The target is a plasmid stabilization system protein from Bacteroides.

Target sequence: MEVVWSDLALESFSDILQYVQGFFGKKTADDIAVKMISFIESLGCSPRLGRELSHLSQYGEIRCVFYKQNHIYYQVVEDRIEVIMIWDGRQDPHRLQNLLIGFLTK

Starting binder sequence: RRRRRRFSRRTLRAQLAMSAAVRVLQRYDDGDDDDGDEELVKQVYKKLKKIKSAGVNRMVLRIFFLYLISKAKSRRLRRIVRRLFDKFLKRQ

Backbone model:
């Protein structure tokens, strides 16, 4: 199954990498990024690995999986996975809800 | 700024060019030939130019570079891709 990254997914991942780089340096941030990308791409082989968010079912099959201290929100659409966003669990949960709903109502 | 789509045209174009770059990389990943390296460098550089011309920002470009690194099976290919990206980034 093809894995496609939304603009929000790329933006949110970029924010996480900048945060990690600021605290741990570029080499560490790059290593984490490679592992995160490899994991997210592997969802194409296991599209239902994450738990379904049934409260969002009006928007489609929305799932969440946790990996390396981050929540990965994605949608399973017929023949592909659409990565919605990557979220550090230490961030503001109100901002998470606003970004997720804003994305899904487009 | 108008946001009608979950995927901008420039992001989709960049992801298509990325998929093509991965196929090039995988063709050379099984070889340890110096002649293969020169052609690999030329082909990957062409794909990076297409990604840049799509108009994605520098941080998205870094993510796509790290994507290429994640697909390289050998340390040698990862080193080549890292050198190309460093060179490519300086030209921006």
């Amino acid at each position: 199954m093809e894995v496609v990254w939304s603009d929000l997914a790329l933006e949110s991942f970029s924010d996480i990498l900048q945060y990690v780089q600021g605290f741990f340096g570029k080499k560490t941030a790059d290593d984490i990024a490679v592992k995160m990308i490899s994991f997210i791409e592997s969802l194409g082989c296991s599209p239902r690995l994450g738990r379904e968010l049934s409260h969002l079912s009006q928007y489609g099959e929305i799932r969440c999986v946790f990996y390396k201290q981050n929540h990965i929100y994605y949608q399973v659409v017929e023949d592909r996975i659409e990565v919605i966003m990557i979220w550090d669990g230490r961030q503001d949960p109100h901002r998470l809800q606003n970004l997720l709903i804003g994305f899904l109502t487009k | 700024r108008r946001r009608r789509r979950r995927f901008s045209r420039r992001t989709l174009r960049a992801q298509l060019a990325m998929s093509a770059a991965v196929r090039v990389l995988q063709r050379y990943d099984d070889g340890d030939d110096d002649d293969g390296d020169e052609e690999l460098v030329k082909q990957v550089y062409k794909k990076l130019k297409k990604i840049k011309s799509a108009g994605v920002n520098r941080m998205v470009l870094r993510i796509f570079f790290l994507y290429l690194i994640s697909k390289a099976k050998s340390r040698r290919l990862r080193r080549i891709v890292r050198r190309l990206f460093d060179k490519f980034l300086k030209r921006q």

Every structure described here, and every gain, loss or tie in binding, is a computational estimate, not a measurement.

## Design 1

Problem: Do M to S at position 59, R to D at 62, L to E at 66 and Y to F at 67 weaken or strengthen the binder's predicted grip?

Solution: They weaken it greatly, and no reliable pose emerges. In the binder's third helix, R62 formed a salt bridge with target D30, and L66 lay against D30 and V34. Acids at both positions probably repel D30, though the four edits cannot be judged separately.

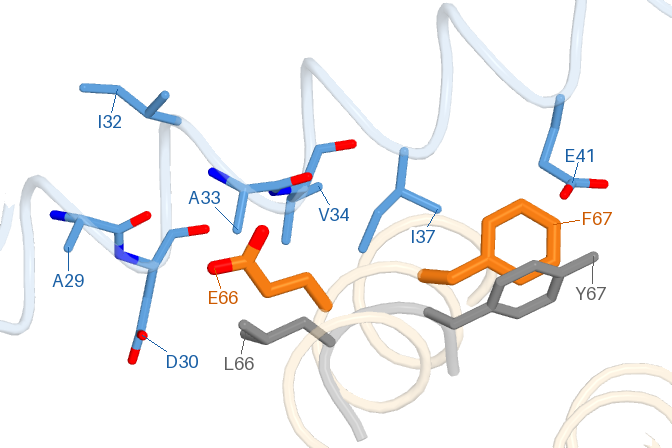
Y to F at position 67 and L to E at 66, overlaid on the earlier pose near target D30, V34 and E41, with old side chains gray, new ones orange and target residues blue. Only one of the repeated predictions is pictured each time, with dashes for its possible hydrogen bonds; some don't hold up in repeat predictions, and the text doesn't count them.

## Design 2

Problem: Should R to K at position 75 make binding worse than in the best design so far?

Solution: No, predicted binding is about the same. Neither side chain holds a lasting target contact from this spot in the fourth helix, and the charge is conserved. The edit is not kept.

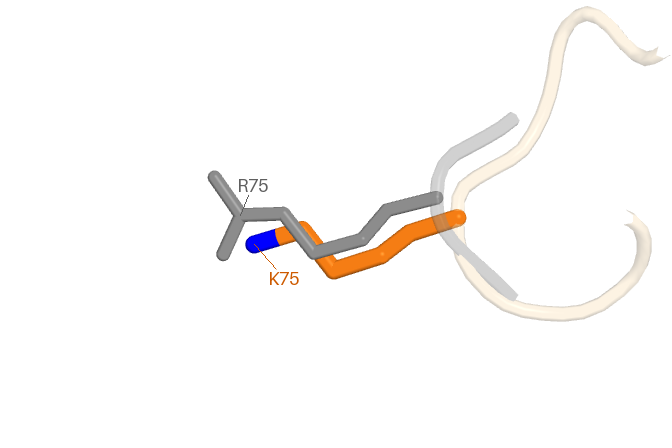
R to K at position 75, with no target residue close enough to draw.

## Design 3

Problem: Do R to E at position 6, F to I at 7, I to N at 63 and L to F at 66 compromise binding?

Solution: Yes, severely, in the prediction, which finds no dependable pose. Binder R6 paired with target E82, F7 nestled against V4, W5, S6 and E82, and I63 covered L10, F13 and S14. Charge reversal and lost hydrophobic packing could both contribute.

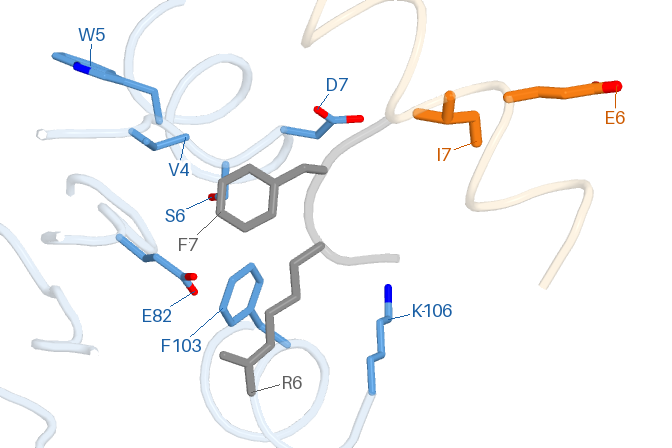
R to E at position 6 and F to I at 7, overlaid on the earlier pose beside target V4, W5 and E82.

## Design 4

Problem: Is binding preserved, improved or reduced following R to Q at position 6 alone?

Solution: Predicted binding is reduced. In the binder's opening loop, glutamine keeps the backbone hydrogen bond with target D7 and still touches F103, but loses the E82 salt bridge and the Q75 hydrogen bond. Arginine's reach and charge seem useful here.

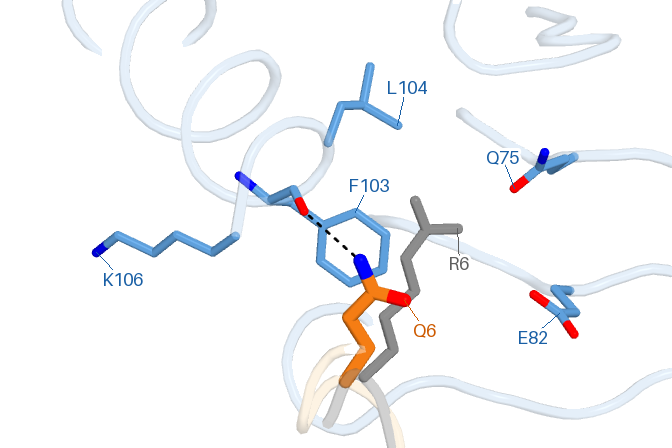
R to Q at position 6, with target Q75, E82 and F103.

## Design 5

Problem: After Y to M at position 67, does the binder attach better than before?

Solution: Yes, it is predicted to attach better, and this becomes the best design so far. Tyrosine touched target I37 and hydrogen bonded to E41. Methionine lies against W5 and I37, while binder K71 gains a salt bridge with E41. A flexible nonpolar chain may suit this patch, even though binder Q15 and M59 give up some packing.

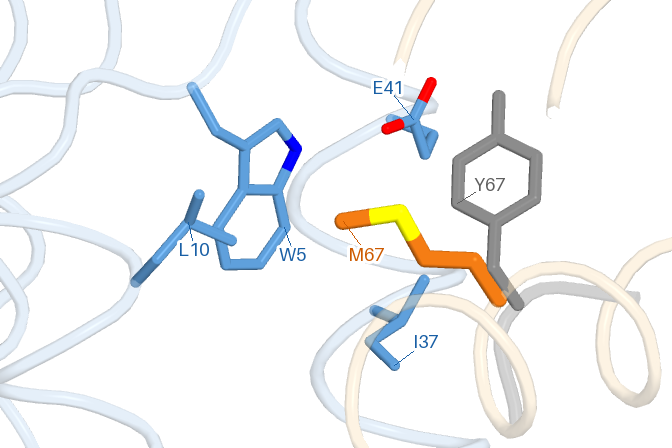
Y to M at position 67, with target W5, I37 and E41.

## Design 6

Problem: Do R to G at position 62 and R to L at 82 weaken binding?

Solution: Yes, predicted binding falls sharply, leaving no trustworthy pose. Binder R82 only grazed target D30, whereas R62 bonded to both Q21 and D30. Glycine offers neither interaction and can destabilize a helix, making it the likelier cause.

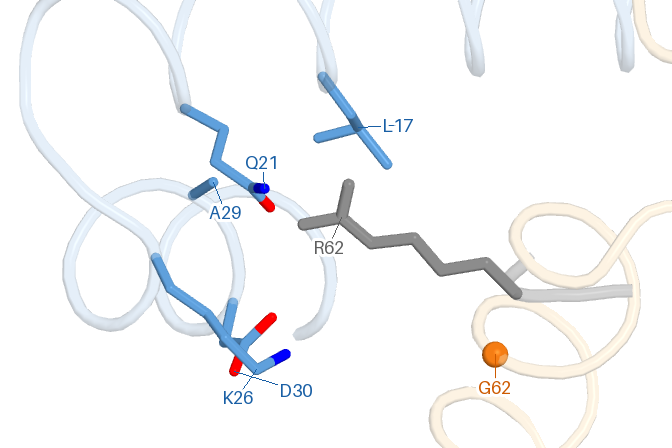
R to G at position 62, with target L17, Q21 and D30.

## Design 7

Problem: Do F to V at position 64 and M to K at 67 loosen or tighten the grip?

Solution: They loosen the modelled grip greatly. Valine no longer reaches target L10 as phenylalanine did, and lysine trades contact with W5 for a salt bridge with E41. That bridge apparently cannot repay the lost hydrophobic packing. Binder S8 also loses a hydrogen bond to target D7.

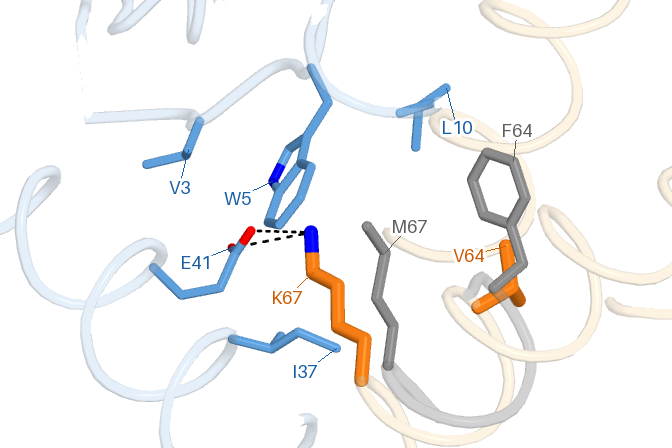
M to K at position 67 and F to V at 64, with target W5, L10 and E41.

## Design 8

Problem: Should R to Y at position 6 and M to N at 59 bind worse than the best design so far?

Solution: No, they should bind about equally, and neither edit is kept. Tyrosine retains target D7 and F103 but drops Q75 and E82. Asparagine hydrogen bonds to target Q18, which methionine simply touched, and binder R82 gains a salt bridge with D30. These gains may offset the losses.

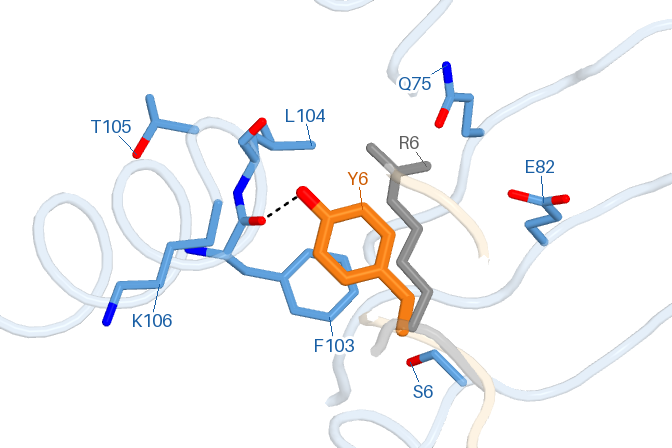
R to Y at position 6, with target Q75, E82 and F103.

## Design 9

Problem: Do R to W at position 6 and T to K at 11 compromise binding?

Solution: Yes, predicted binding suffers. Tryptophan rests on target F103 and L104 but forfeits the bonds to Q75 and E82. In the first helix, lysine reaches target L10 and E11, while hydrogen bonds from binder T11 and S8 to target D7 disappear. The new contacts seem a poor exchange.

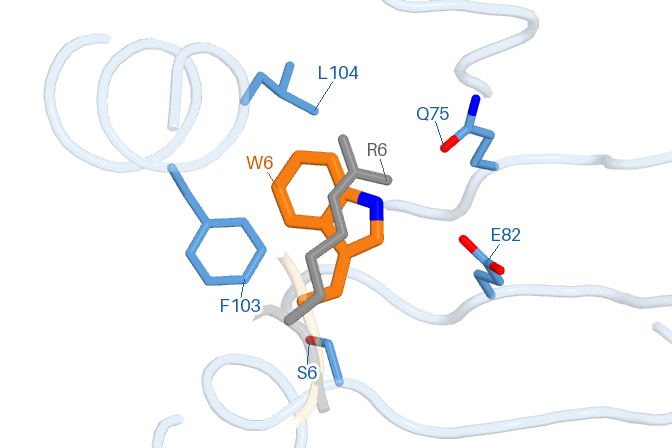
R to W at position 6, with target E82, F103 and L104.

## Design 10

Problem: Is binding preserved, improved or reduced by F to A at position 7, F to P at 64, S to D at 70 and K to R at 71?

Solution: It is greatly reduced in the model, with no credible pose. Alanine removes the ring that lay across target V4, W5 and S6, and proline may disrupt the third helix. Binder S70 made only marginal contact, and arginine keeps the charge that paired with target E41, so the first two edits look more suspect.

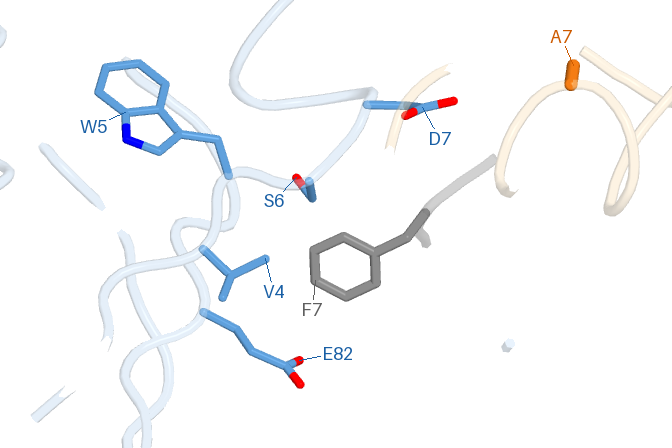
F to A at position 7, overlaid on the earlier pose beside target V4, W5 and S6.

## Design 11

Problem: After R to W at position 3 and L to D at 66, does the binder attach better?

Solution: No, it is predicted to attach far less well, and its placement is uncertain. Binder R3 only brushed target K106, but L66 sat against D30 and V34. Aspartate there would plausibly repel the former and cover the latter poorly.

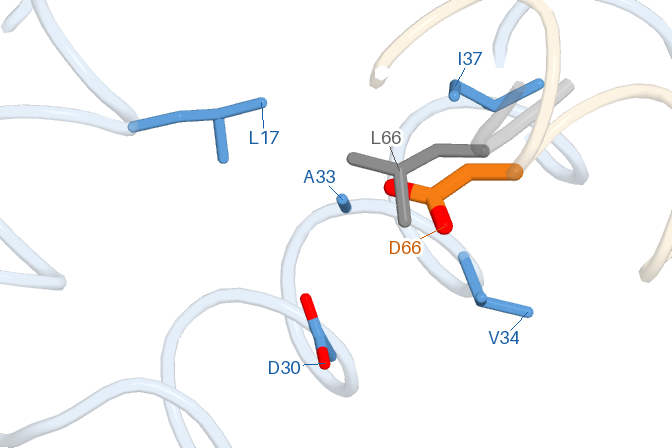
L to D at position 66, with target D30, A33 and V34.

## Design 12

Problem: Do R to Y at position 4 and R to Q at 6 weaken binding?

Solution: No, predicted binding looks unaffected, and the edits are not kept. Tyrosine loses a faint contact with target K106. Glutamine again gives up Q75 and E82, but bonds to the backbone of F103 and K106. Binder R3 now pairs with E82, which may explain the difference from design 4.

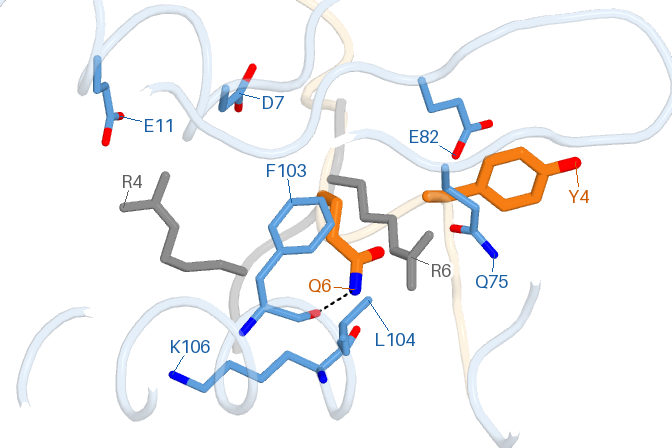
R to Q at position 6 and R to Y at 4, with target E82, F103 and K106.

## Design 13

Problem: Does I to E at position 63 weaken or strengthen the grip?

Solution: It weakens the computed grip drastically, and no convincing pose remains. Isoleucine sat against target L10, F13 and S14. Burying a charge on this largely nonpolar surface is probably costly, and here a single edit accounts for the result.

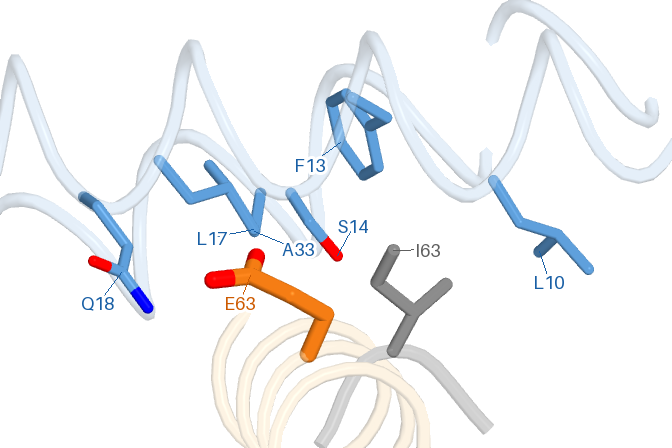
I to E at position 63, overlaid on the earlier pose beside target L10, F13 and S14.

## Design 14

Problem: Should T to V at position 11 and A to K at 20 bind worse than the best design so far?

Solution: No, this design should bind better, and both edits carry forward. Threonine hydrogen bonded to target D7, whereas the similarly sized but nonpolar valine leans on L10. Binder R6 also gains a bond to the backbone of target L104, and binder Q15 reaches V4. Position 20 makes no lasting contact either way, so valine is the likelier contributor.

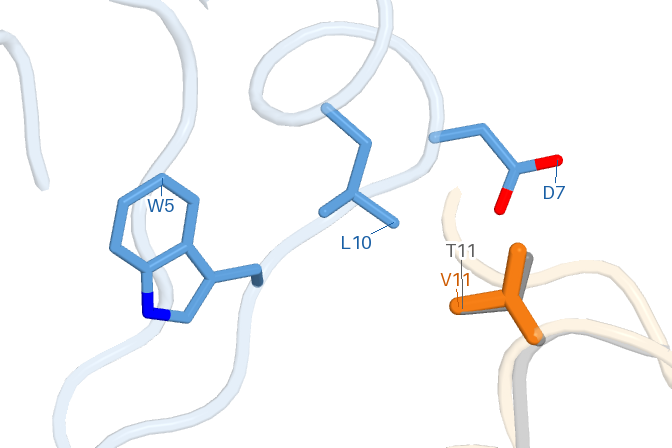
T to V at position 11, with target W5, D7 and L10.

## Design 15

Problem: Do R to N at position 3, Q to N at 15, M to K at 18 and V to Y at 60 compromise binding?

Solution: They don't; they strengthen predicted binding, and all four carry forward. Binder K18 bonds to the backbone of target V3 and pairs with E41, where methionine had no stable contact. Y60 extends valine's contact with target L10 to E11. N15 preserves the contacts with target V4 and W5, and N3 stays off the interface. Binder S19 also gains a hydrogen bond to target E2. The wider interface may explain the gain, but no edit is isolated.

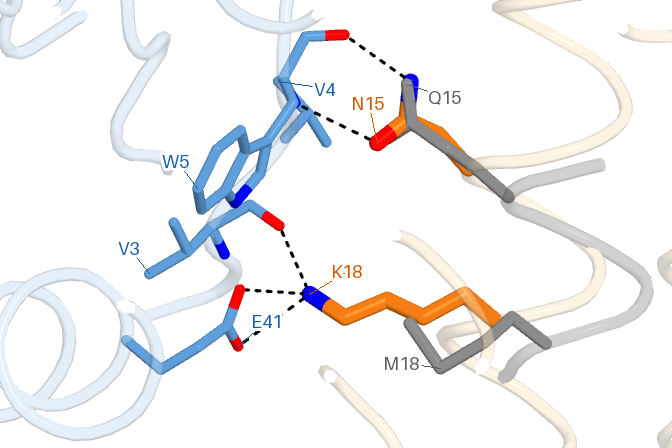
Q to N at position 15 and M to K at 18, with target V3, V4, W5 and E41.

## Design 16

Problem: Is binding preserved, improved or reduced following R to E at position 6, S to D at 8, M to I at 67 and S to N at 70?

Solution: It is predicted to be reduced. Binder E6 loses arginine's contacts, and D8 sets a negative charge beside target D7, to which serine hydrogen bonded. I67 still touches target W5 and I37, and N70 adds a hydrogen bond to S38, so the loop's new acids are the probable cause.

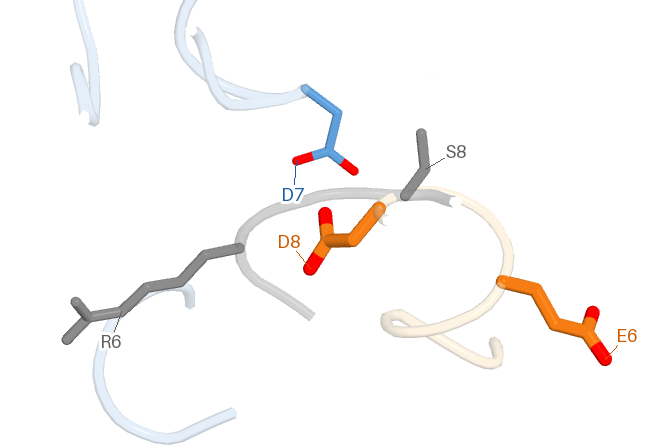
R to E at position 6 and S to D at 8 near target D7, with the old binder overlaid on the new pose.

## Design 17

Problem: After F to S at position 7, N to Q at 15, F to H at 64 and L to Q at 66, does the binder attach better?

Solution: No, modelled attachment is far poorer, with no settled pose. Position 15 has tolerated glutamine before. The other edits put polar groups where nonpolar ones met target W5, L10 and V34, which likely explains the loss.

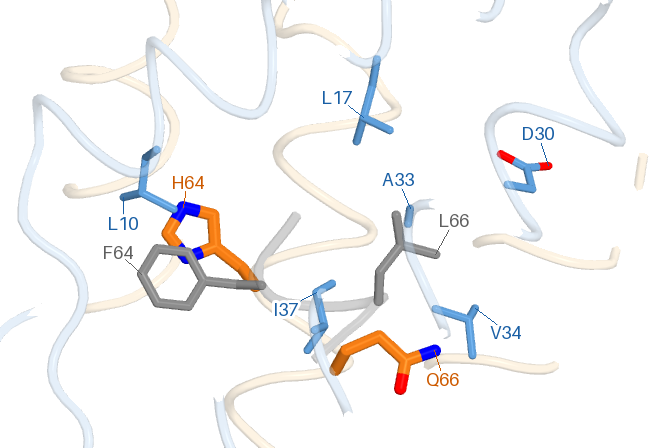
L to Q at position 66 and F to H at 64, with target L10, D30 and V34.

## What the predictions favor

The best overall is design 15, which includes the edits of designs 5 and 14. It has a confidently modelled interface and is predicted to bind far better than the start.

Final binder sequence: RRNRRRFSRRVLRANLAKSKAVRVLQRYDDGDDDDGDEELVKQVYKKLKKIKSAGVNRMYLRIFFLMLISKAKSRRLRRIVRRLFDKFLKRQ

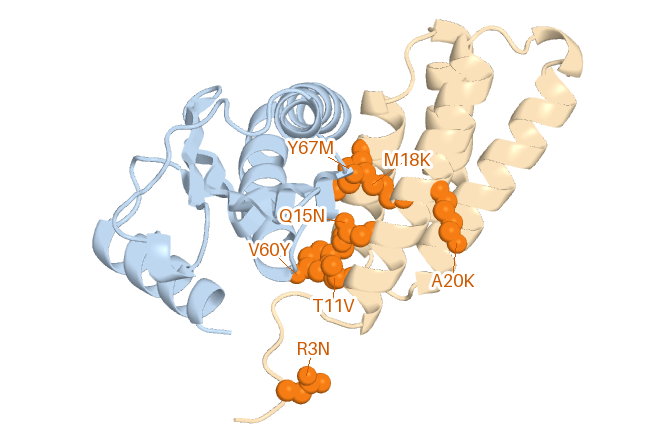
The final complex, with the target pale blue, the binder pale orange and side chains that differ from the start as orange spheres.

The predictions favor a nonpolar core: binder F7 on target V4 and W5, V11 and F64 on L10, I63 on L10 and F13, L66 on V34, and M67 on W5 and I37. Single edits support positions 63 and 67, while the others are inferred from combined edits and contacts.

Around that core, they favor positive side chains facing the target's acids: binder R6 at E82, R62 at D30, and K18 and K71 at E41. R6 appears replaceable when other contacts compensate. Neutral polar groups suit binder S8, N15 and S19, which hydrogen bond to target D7, the W5 backbone and E2.

They disfavor acids at binder positions 6, 8, 62 and 66, charge in the core, smaller or polar replacements for F7 and F64, and glycine or proline within the third helix.